The target is glyoxalase from an Actinomycetes bacterium.

Target sequence: MRLHHVNIAVHPDLLEAEMGFLAGCLGLSRLDPGPELAERARWYEFPDGSQVHLSRTTDPISTRPGHIALDVGDALDEIDQRLVAAGLSPQRQQGREPAVSLVSDPAGHLWELRAPD

Starting minibinder sequence: GDAQLALLLAAAREEVDDPDSDDFYALISYWFQFAGLSKNPLYRDNPEYLALVESVQAAWQNPKFKRSSIPELKRELRRLVEFLERQVAARAQ

Backbone model:
Amino acid sequence: MRLHHVNIAVHPDLLEAEMGFLAGCLGLSRLDPGPELAERARWYEFPDGSQVHLSRTTDPISTRPGHIALDVGDALDEIDQRLVAAGLSPQRQQGREPAVSLVSDPAGHLWELRAPD
Amino acid sequence: GDAQLALLLAAAREEVDDPDSDDFYALISYWFQFAGLSKNPLYRDNPEYLALVESVQAAWQNPKFKRSSIPELKRELRRLVEFLERQVAARAQ
Repeated sequence: MRLHHVNIAVHPDLLEAEMGFLAGCLGLSRLDPGPELAERARWYEFPDGSQVHLSRTTDPISTRPGHIALDVGDALDEIDQRLVAAGLSPQRQQGREPAVSLVSDPAGHLWELRAPD
Repeated sequence: GDAQLALLLAAAREEVDDPDSDDFYALISYWFQFAGLSKNPLYRDNPEYLALVESVQAAWQNPKFKRSSIPELKRELRRLVEFLERQVAARAQ
């Protein structure tokens, strides 16, 4: 058993910013969903083959999410810099081992970005 | 706008007022949403807003007291929520 994907619902006005977070800040590769889905599907892939899918919603942002935690290898400082450059506010946790940053993405979801155990 | 903010405030109020709630990351998620108002002209230069945002951050960023931080985090987040509720209510008049 392994994680196939997570789906993140995003307001249409925030879709481009969320795509920039996944591809530009996290460095995920965008997947080709095939011709029938190409107009609407926004799929991204981690190096291990698990995926993030963006769906659209006009509903209010959920205020009771869990969070997604990523092992980012040795890239944490580089990712924090890209997040800041994108206008986001990553919060490096003081005194944490392994190193951890928390950040809210443009869609309002909490992410935990961590160095390996 | 204020309509989305009011929905977030109602949800945060429910969380901080529930004595059985202990979801540390949910409380941090609310802080991120309200701290994002620092980019909004209505709040960015308001000294009470800025002080409240900093107090909530200090409550959850303490590395030695993460689990014991929940009561303090709820108290500080409640103060921020109450301030923002007053701001929204004042603009609705």

All structures and binding outcomes here are computed predictions, and none has been measured.

## Step 1: S29F

What happens when S29F puts an aromatic ring on the binder's second helix?

The mutation is expected to enhance affinity. Binder Ser29 only grazes target Pro65, whereas Phe29 rests against Ile61, Thr63 and Pro65 in that target loop. The ring probably covers nonpolar surface that serine leaves bare. Binder Gln61 also gains a hydrogen bond to the backbone of target Arg92. This design becomes the current lead.

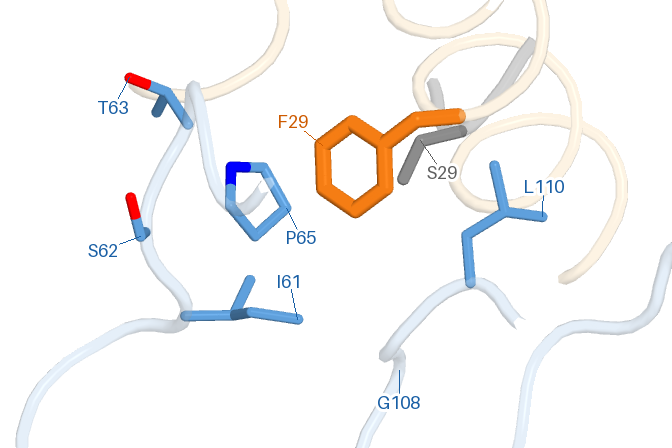
S29F, with the old side chain in gray, the new one in orange, and target residues including Ile61, Thr63 and Pro65 in blue. In every panel, a dashed line is a polar contact in that particular model; the text follows the consensus of the predictions, so the two can differ.

## Step 2: E54K

Does E54K, a charge reversal on the binder's third helix, matter?

It is expected to enhance affinity, though the contacts do not explain why. Neither side chain touches the target steadily, and binder Gln61 loses its bond to the backbone of target Arg92. Longer-range electrostatics is one possible cause. E54K joins S29F in the current lead.

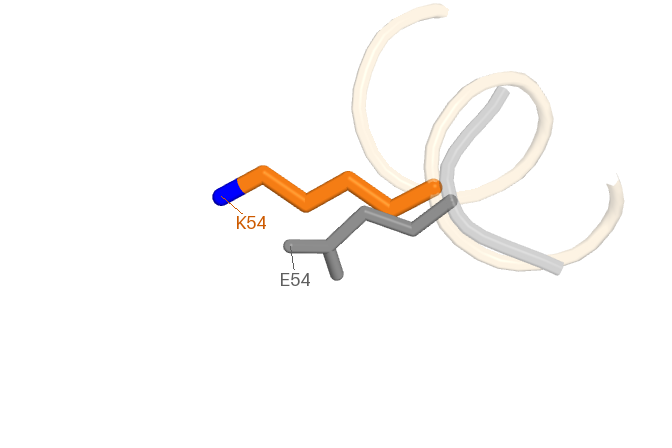
E54K, with no target residue near enough to draw.

## Step 3: W60F

How does W60F, a smaller aromatic on the third helix, fare?

Enhanced affinity is expected. Binder Trp60 lies against target Gln91 and Leu102, and Phe60 keeps only Gln91. However, binder Phe24 now meets target Leu102, and binder Tyr25 reaches target Glu112, so the smaller ring may let the second helix settle more closely. The current lead now carries S29F, E54K and W60F.

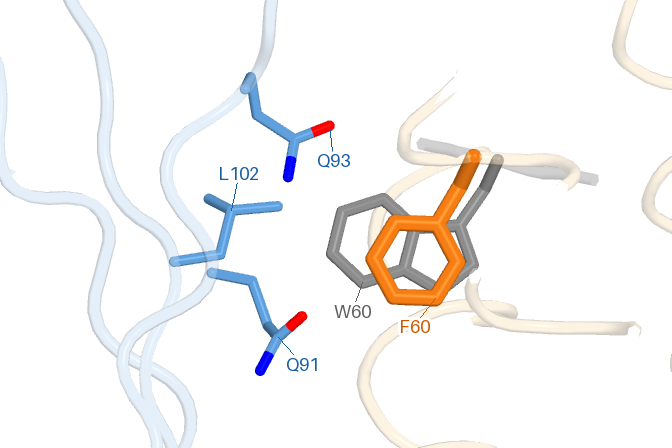
W60F beside target Gln91, Gln93 and Leu102.

## Step 4: F32M

What follows when F32M trades a ring on the second helix for a flexible chain?

This is expected to reduce affinity. Met32 touches the same target residues as Phe32: Gln91, Leu102, Val103, Ser104 and Leu110. A flat, rigid ring probably fits this patch, mostly strand surface, more snugly. Despite some gains elsewhere, binder Phe24, Ala26 and Phe29 lose contact with target Leu102, Arg64 and Ile61, respectively. The current lead keeps Phe32.

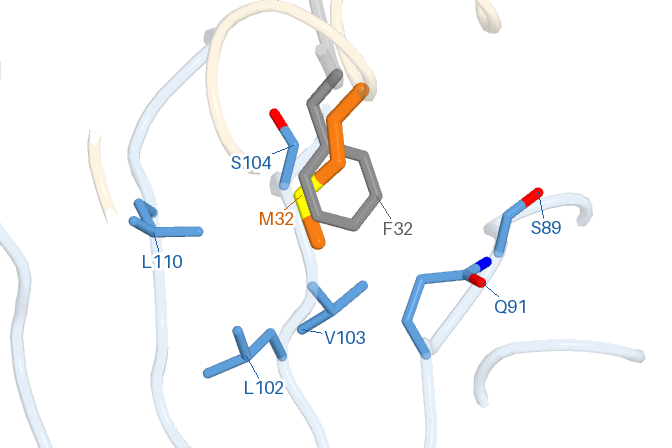
F32M among target Gln91, Leu102, Val103, Ser104 and Leu110.

## Step 5: A11E

What does A11E do by adding a charge to the first helix?

It is expected to reduce affinity. Binder Ala11 sits against target Thr63, while Glu11 only skims Ser62 and Thr63. Target Thr63 also loses its contact with binder Leu8 and its backbone hydrogen bond with binder Tyr30. A longer, charged side chain seems to disturb the close fit around this loop, and Ala11 stays.

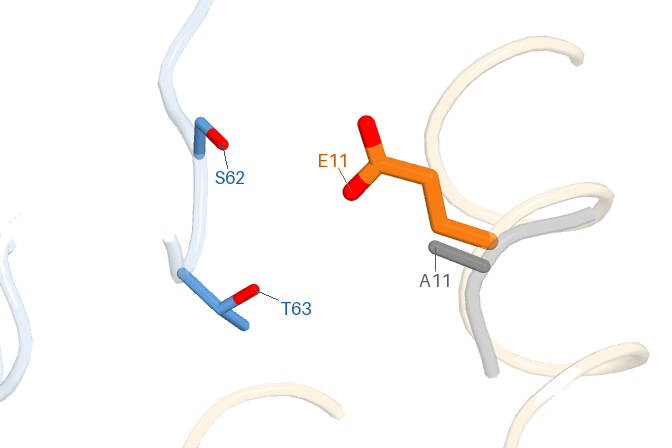
A11E next to target Ser62 and Thr63.

## Step 6: F29Y

F29Y adds a hydroxyl to a ring on the second helix. What is the effect?

Predicted affinity is about the same. Binder Tyr29 keeps target Pro65 and exchanges packing against Ile61 and Thr63 for contact with Leu110 and a hydrogen bond to the Ser62 backbone. The gains and losses apparently balance, and the current lead retains Phe29.

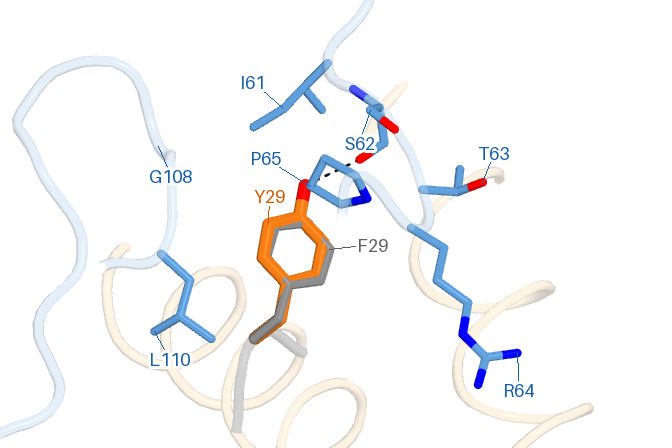
F29Y with target residues including Ile61, Ser62, Thr63, Pro65 and Leu110.

## Step 7: F32L

How does a branched aliphatic side chain compare with the ring in F32L?

The expected result is reduced affinity. Binder Leu32 holds target Val103 and Ser104 but gives up Gln91, Leu102 and Leu110. Other contacts shift both ways, with binder Gln33 losing its hydrogen bond to the backbone of target Gly108. Leucine is hydrophobic but probably too small to span the patch, so Phe32 remains.

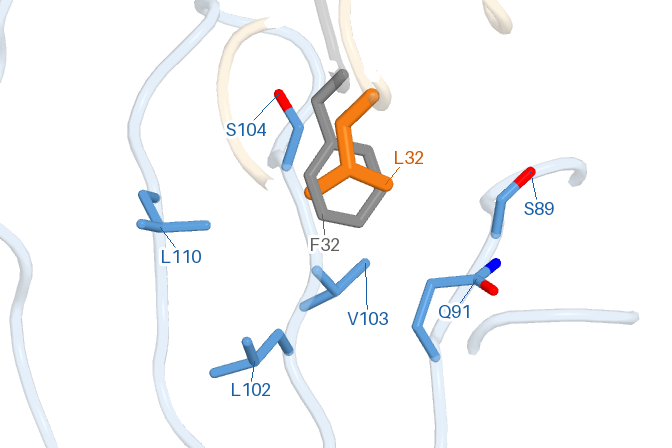
F32L facing target Gln91, Leu102, Val103, Ser104 and Leu110.

## Step 8: F60L

What about the same exchange on the third helix, F60L?

The mutation is expected to reduce affinity. Binder Leu60 still touches target Gln91, as Phe60 does, but binder Tyr25 loses target Glu112. A flat ring may suit the glutamine's amide and support the neighbouring helix better than leucine does. Phe60 is kept, the most favored of the residues tried here.

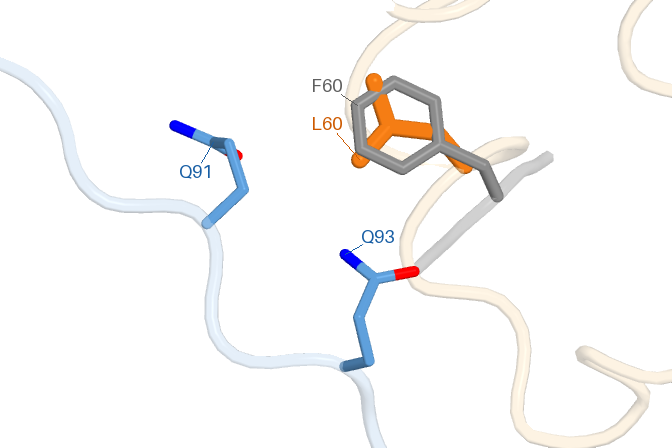
F60L near target Gln91 and Gln93.

## Step 9: F32Q

What happens when F32Q brings a polar amide to the second helix?

This is expected to reduce affinity greatly. Binder Gln32 forms hydrogen bonds to the backbones of target Ser89, Leu102 and Ser104 and to the Ser104 side chain, but of the ring's packing partners only Val103 remains. The bonds probably cannot repay both the lost packing and the cost of taking an amide out of water. The current lead is unchanged.

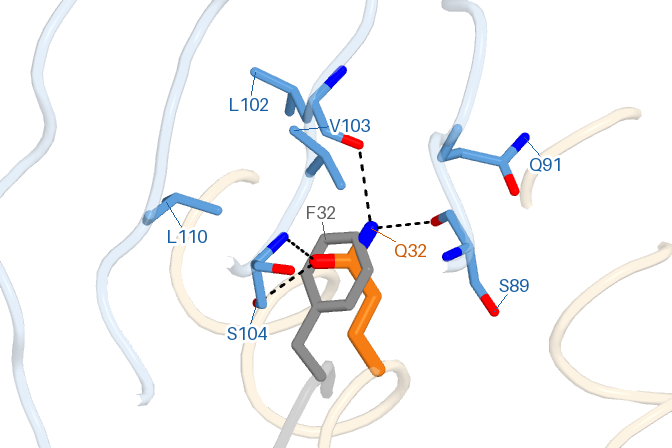
F32Q with target residues including Ser89, Leu102, Val103 and Ser104.

## Step 10: A59V

Does the added bulk of A59V on the third helix make a difference?

Affinity is expected to stay about level. Neither Ala59 nor Val59 of the binder makes lasting contact with the target, which may explain the tolerance. A new hydrogen bond from binder Tyr25 to target Glu112 brings no evident benefit, and the mutation is not carried forward.

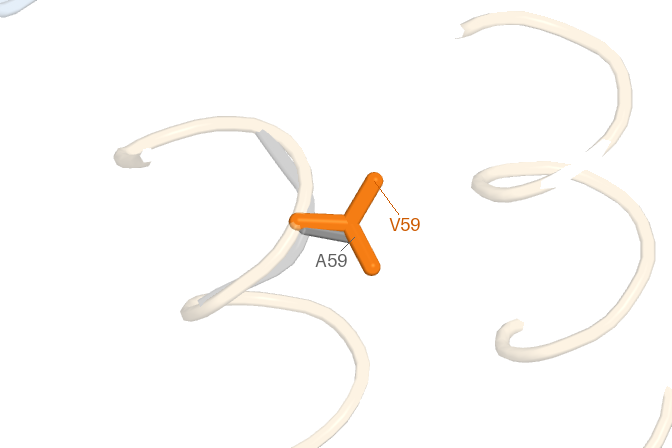
A59V, with no target residue within drawing distance.

## Step 11: W31F

What comes of shrinking an aromatic on the second helix with W31F?

Reduced affinity is expected. Binder Trp31 leans on target Gln91, whereas Phe31 has no steady partner on the target, presumably because its ring cannot reach as far. Binder Tyr25 gains a hydrogen bond to target Glu112, apparently without making up the loss. Trp31 stays.

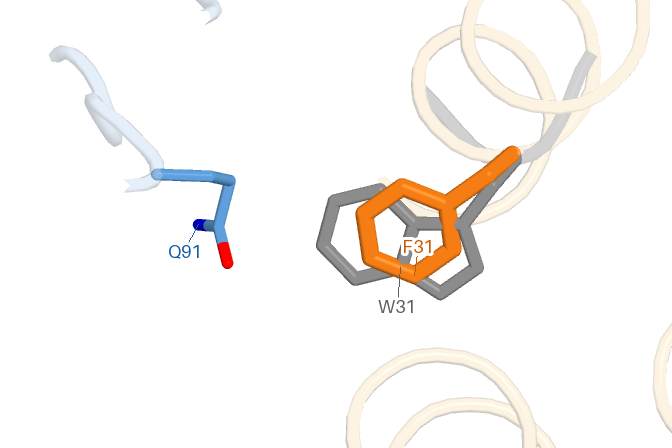
W31F beside target Gln91.

## Step 12: E15Q

E15Q removes a negative charge from the first helix. How does the design respond?

Its predicted affinity is essentially unchanged. Binder Glu15 forms a salt bridge with target Arg64, which Gln15 merely brushes. The bridge may be worth little because water competes for the charges, or because binder Asp23 also pairs with that arginine. The current lead keeps Glu15.

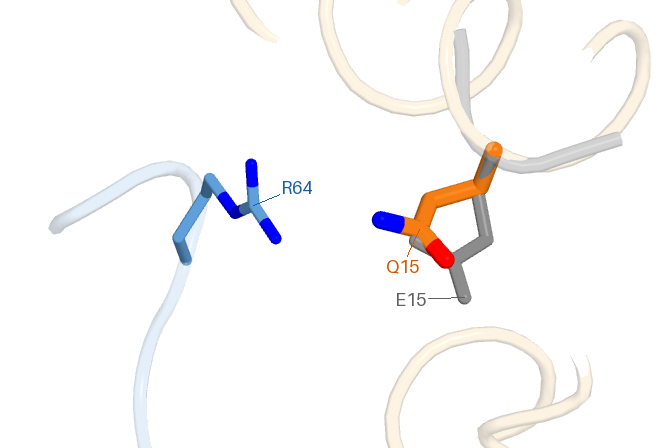
E15Q beside target Arg64.

## Step 13: W31L

What if W31L makes this second-helix position aliphatic?

A large reduction in affinity is expected. Binder Leu31 loses the tryptophan's contact with target Gln91, and binder Gln57 loses its hydrogen bond to the same residue. That bond survives with Phe31, which suggests that an aromatic here helps organize the surroundings of Gln91. New contacts by binder Tyr25 and Phe60 do not compensate, and Trp31 is retained.

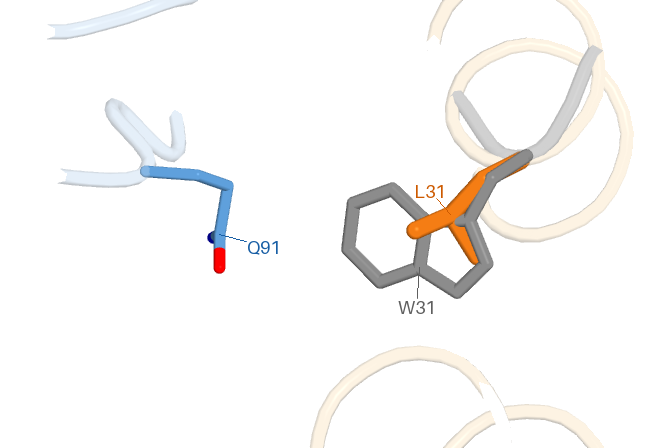
W31L next to target Gln91.

## Step 14: P63S

How does P63S, in the binder loop after the third helix, turn out?

It is expected to reduce affinity. Binder Pro63 rests against target Gln94, while Ser63 instead hydrogen bonds to target Gln93. Among other shifts, binder Phe60 loses contact with target Gln91. Proline restricts the backbone, so serine may loosen a loop that was usefully shaped. Pro63 stays.

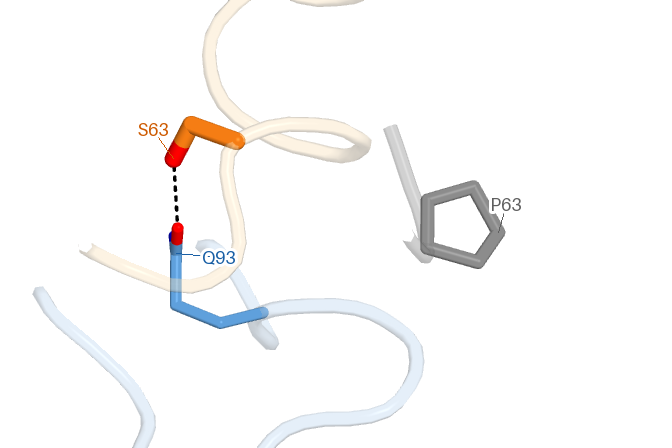
P63S near target Gln93, with the old binder laid onto the new pose.

## Step 15: N62Q

What does N62Q change by lengthening an amide side chain in that loop?

Little or no change in affinity is expected. Both Asn62 and Gln62 of the binder make only glancing contact with target Gln94. Binder Pro63 loses its packing against Gln94 at no clear cost, hinting that proline matters more for loop shape than for that contact. The current lead keeps Asn62.

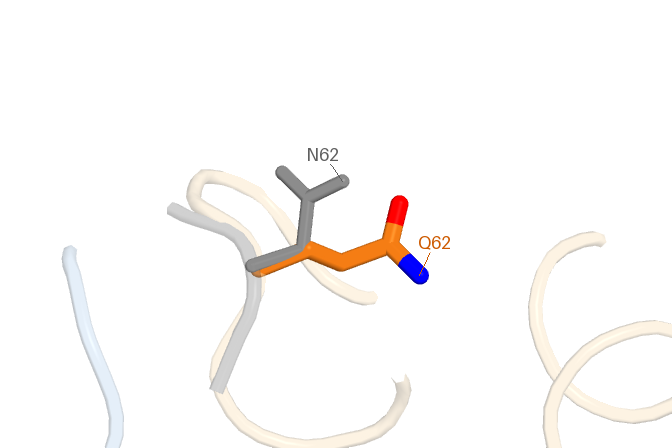
N62Q, with no target residue close enough to show.

## Step 16: F24M

What is the result of F24M, at the start of the second helix?

The mutation is expected to reduce affinity. Binder Phe24 lies against target Leu102, but Met24 only grazes target Arg96, and neighbouring binder Tyr25 loses target Glu112. The ring probably helps seat this end of the helix on the target's strands. Phe24 remains.

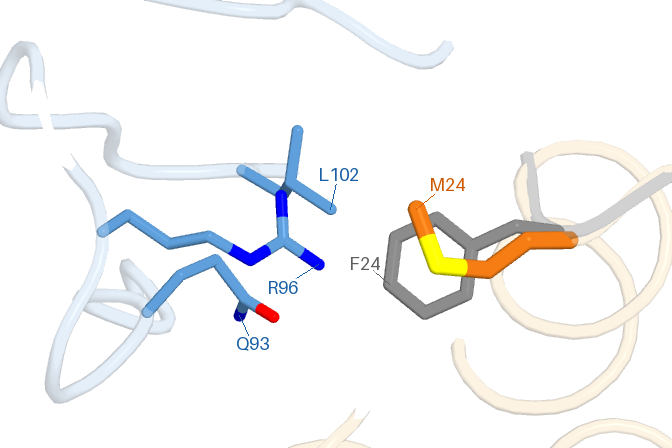
F24M with target Gln93, Arg96 and Leu102.

## Step 17: F29V

How does the short, branched side chain of F29V fare on the second helix?

It is expected to reduce affinity sharply. Binder Val29 touches target Pro65 and Leu110 but misses Ile61 and Thr63, which the ring reaches. Binder Leu8 also loses target Thr63, while target Arg64 loses both its salt bridge with binder Asp23 and its contact with binder Ala26. A large ring seems to support the fit along this whole loop. Phe29 is kept.

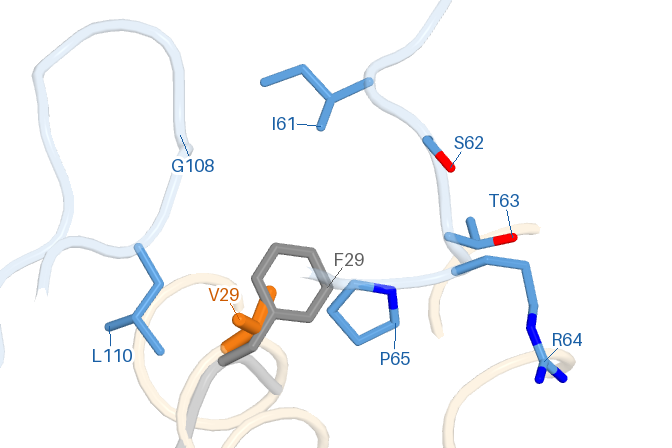
F29V with target residues including Ile61, Thr63, Arg64, Pro65 and Leu110.

## Step 18: P63T

What happens when P63T places a branched, polar residue in the binder's loop?

Affinity is expected to be reduced. Like serine, binder Thr63 trades proline's packing against target Gln94 for a hydrogen bond to Gln93. Binder Phe60 gains target Gln93 and Leu102, while binder Phe24 loses Leu102. Branching apparently cannot replace the constraint of proline's ring, and the current lead stands.

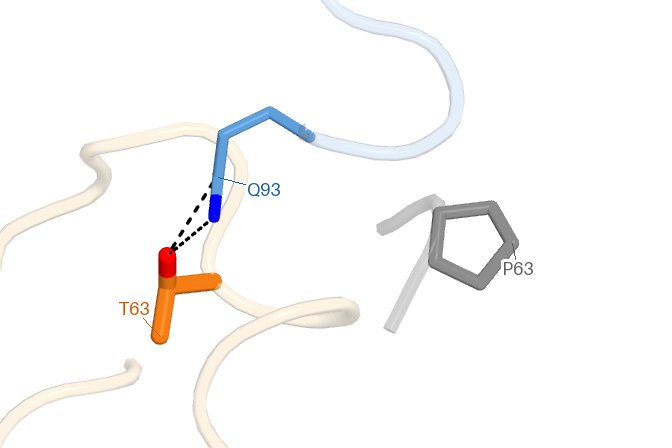
P63T near target Gln93, with the old binder superimposed on the new pose.

## Step 19: P63G

What if P63G removes that loop side chain altogether?

This is expected to reduce affinity greatly. The variant cannot be placed reliably on the target, so its contacts offer no explanation. Glycine is the most flexible residue, and the result fits the inference that this binder loop benefits from rigidity. Pro63 stays.

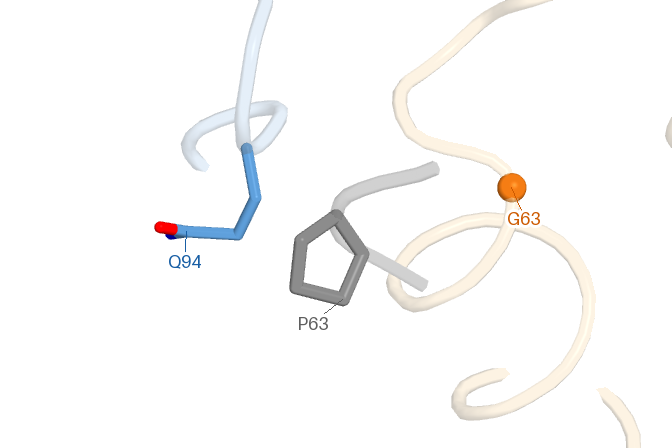
P63G near target Gln94, with the variant laid onto the earlier design's pose.

## The resulting design

The best design overall carries S29F, E54K and W60F. It is expected to have much higher affinity than the starting design, and its interface is predicted with confidence.

Final sequence: GDAQLALLLAAAREEVDDPDSDDFYALIFYWFQFAGLSKNPLYRDNPEYLALVKSVQAAFQNPKFKRSSIPELKRELRRLVEFLERQVAARAQ

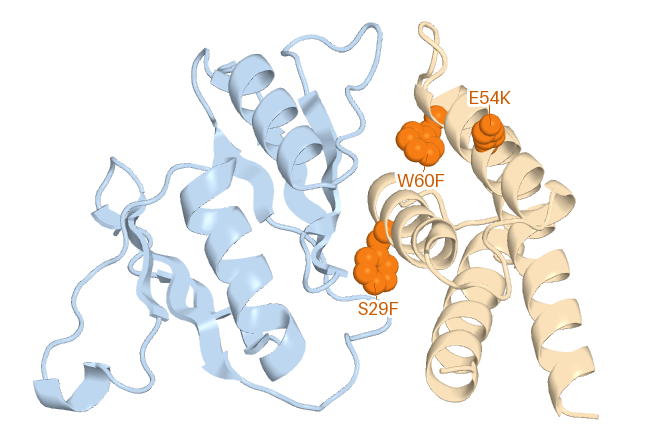
The final complex, with the target in pale blue, the binder in pale orange and the side chains changed from the start as orange spheres.

## What this target wants from a binder

The predictions favor an aromatic face on the binder's second helix. Phe32 covers the target patch around Leu102, Val103, Ser104 and Leu110, with binder Phe24, Tyr25 and Ile28 also gathered at Leu102. At binder position 29, phenylalanine or tyrosine suits the target loop from Ile61 to Pro65, and small Ala11 fits beside target Thr63. Around target Gln91, the preferred ring size depends on position: tryptophan at binder 31 and phenylalanine at 60, alongside hydrogen bonds from binder Gln57 and Gln61. Proline is favored at binder 63, probably for rigidity, and lysine over glutamate at 54, for reasons the contacts do not show.

The predictions argue against nonaromatic replacements at binder positions 24, 29, 31, 32 and 60, against glutamate at 11, and against a more flexible residue at 63. New hydrogen bonds do not make up for losing Phe32 or Pro63. Binder positions 15, 59 and 62 tolerate the conservative mutations tried, with no predicted gain.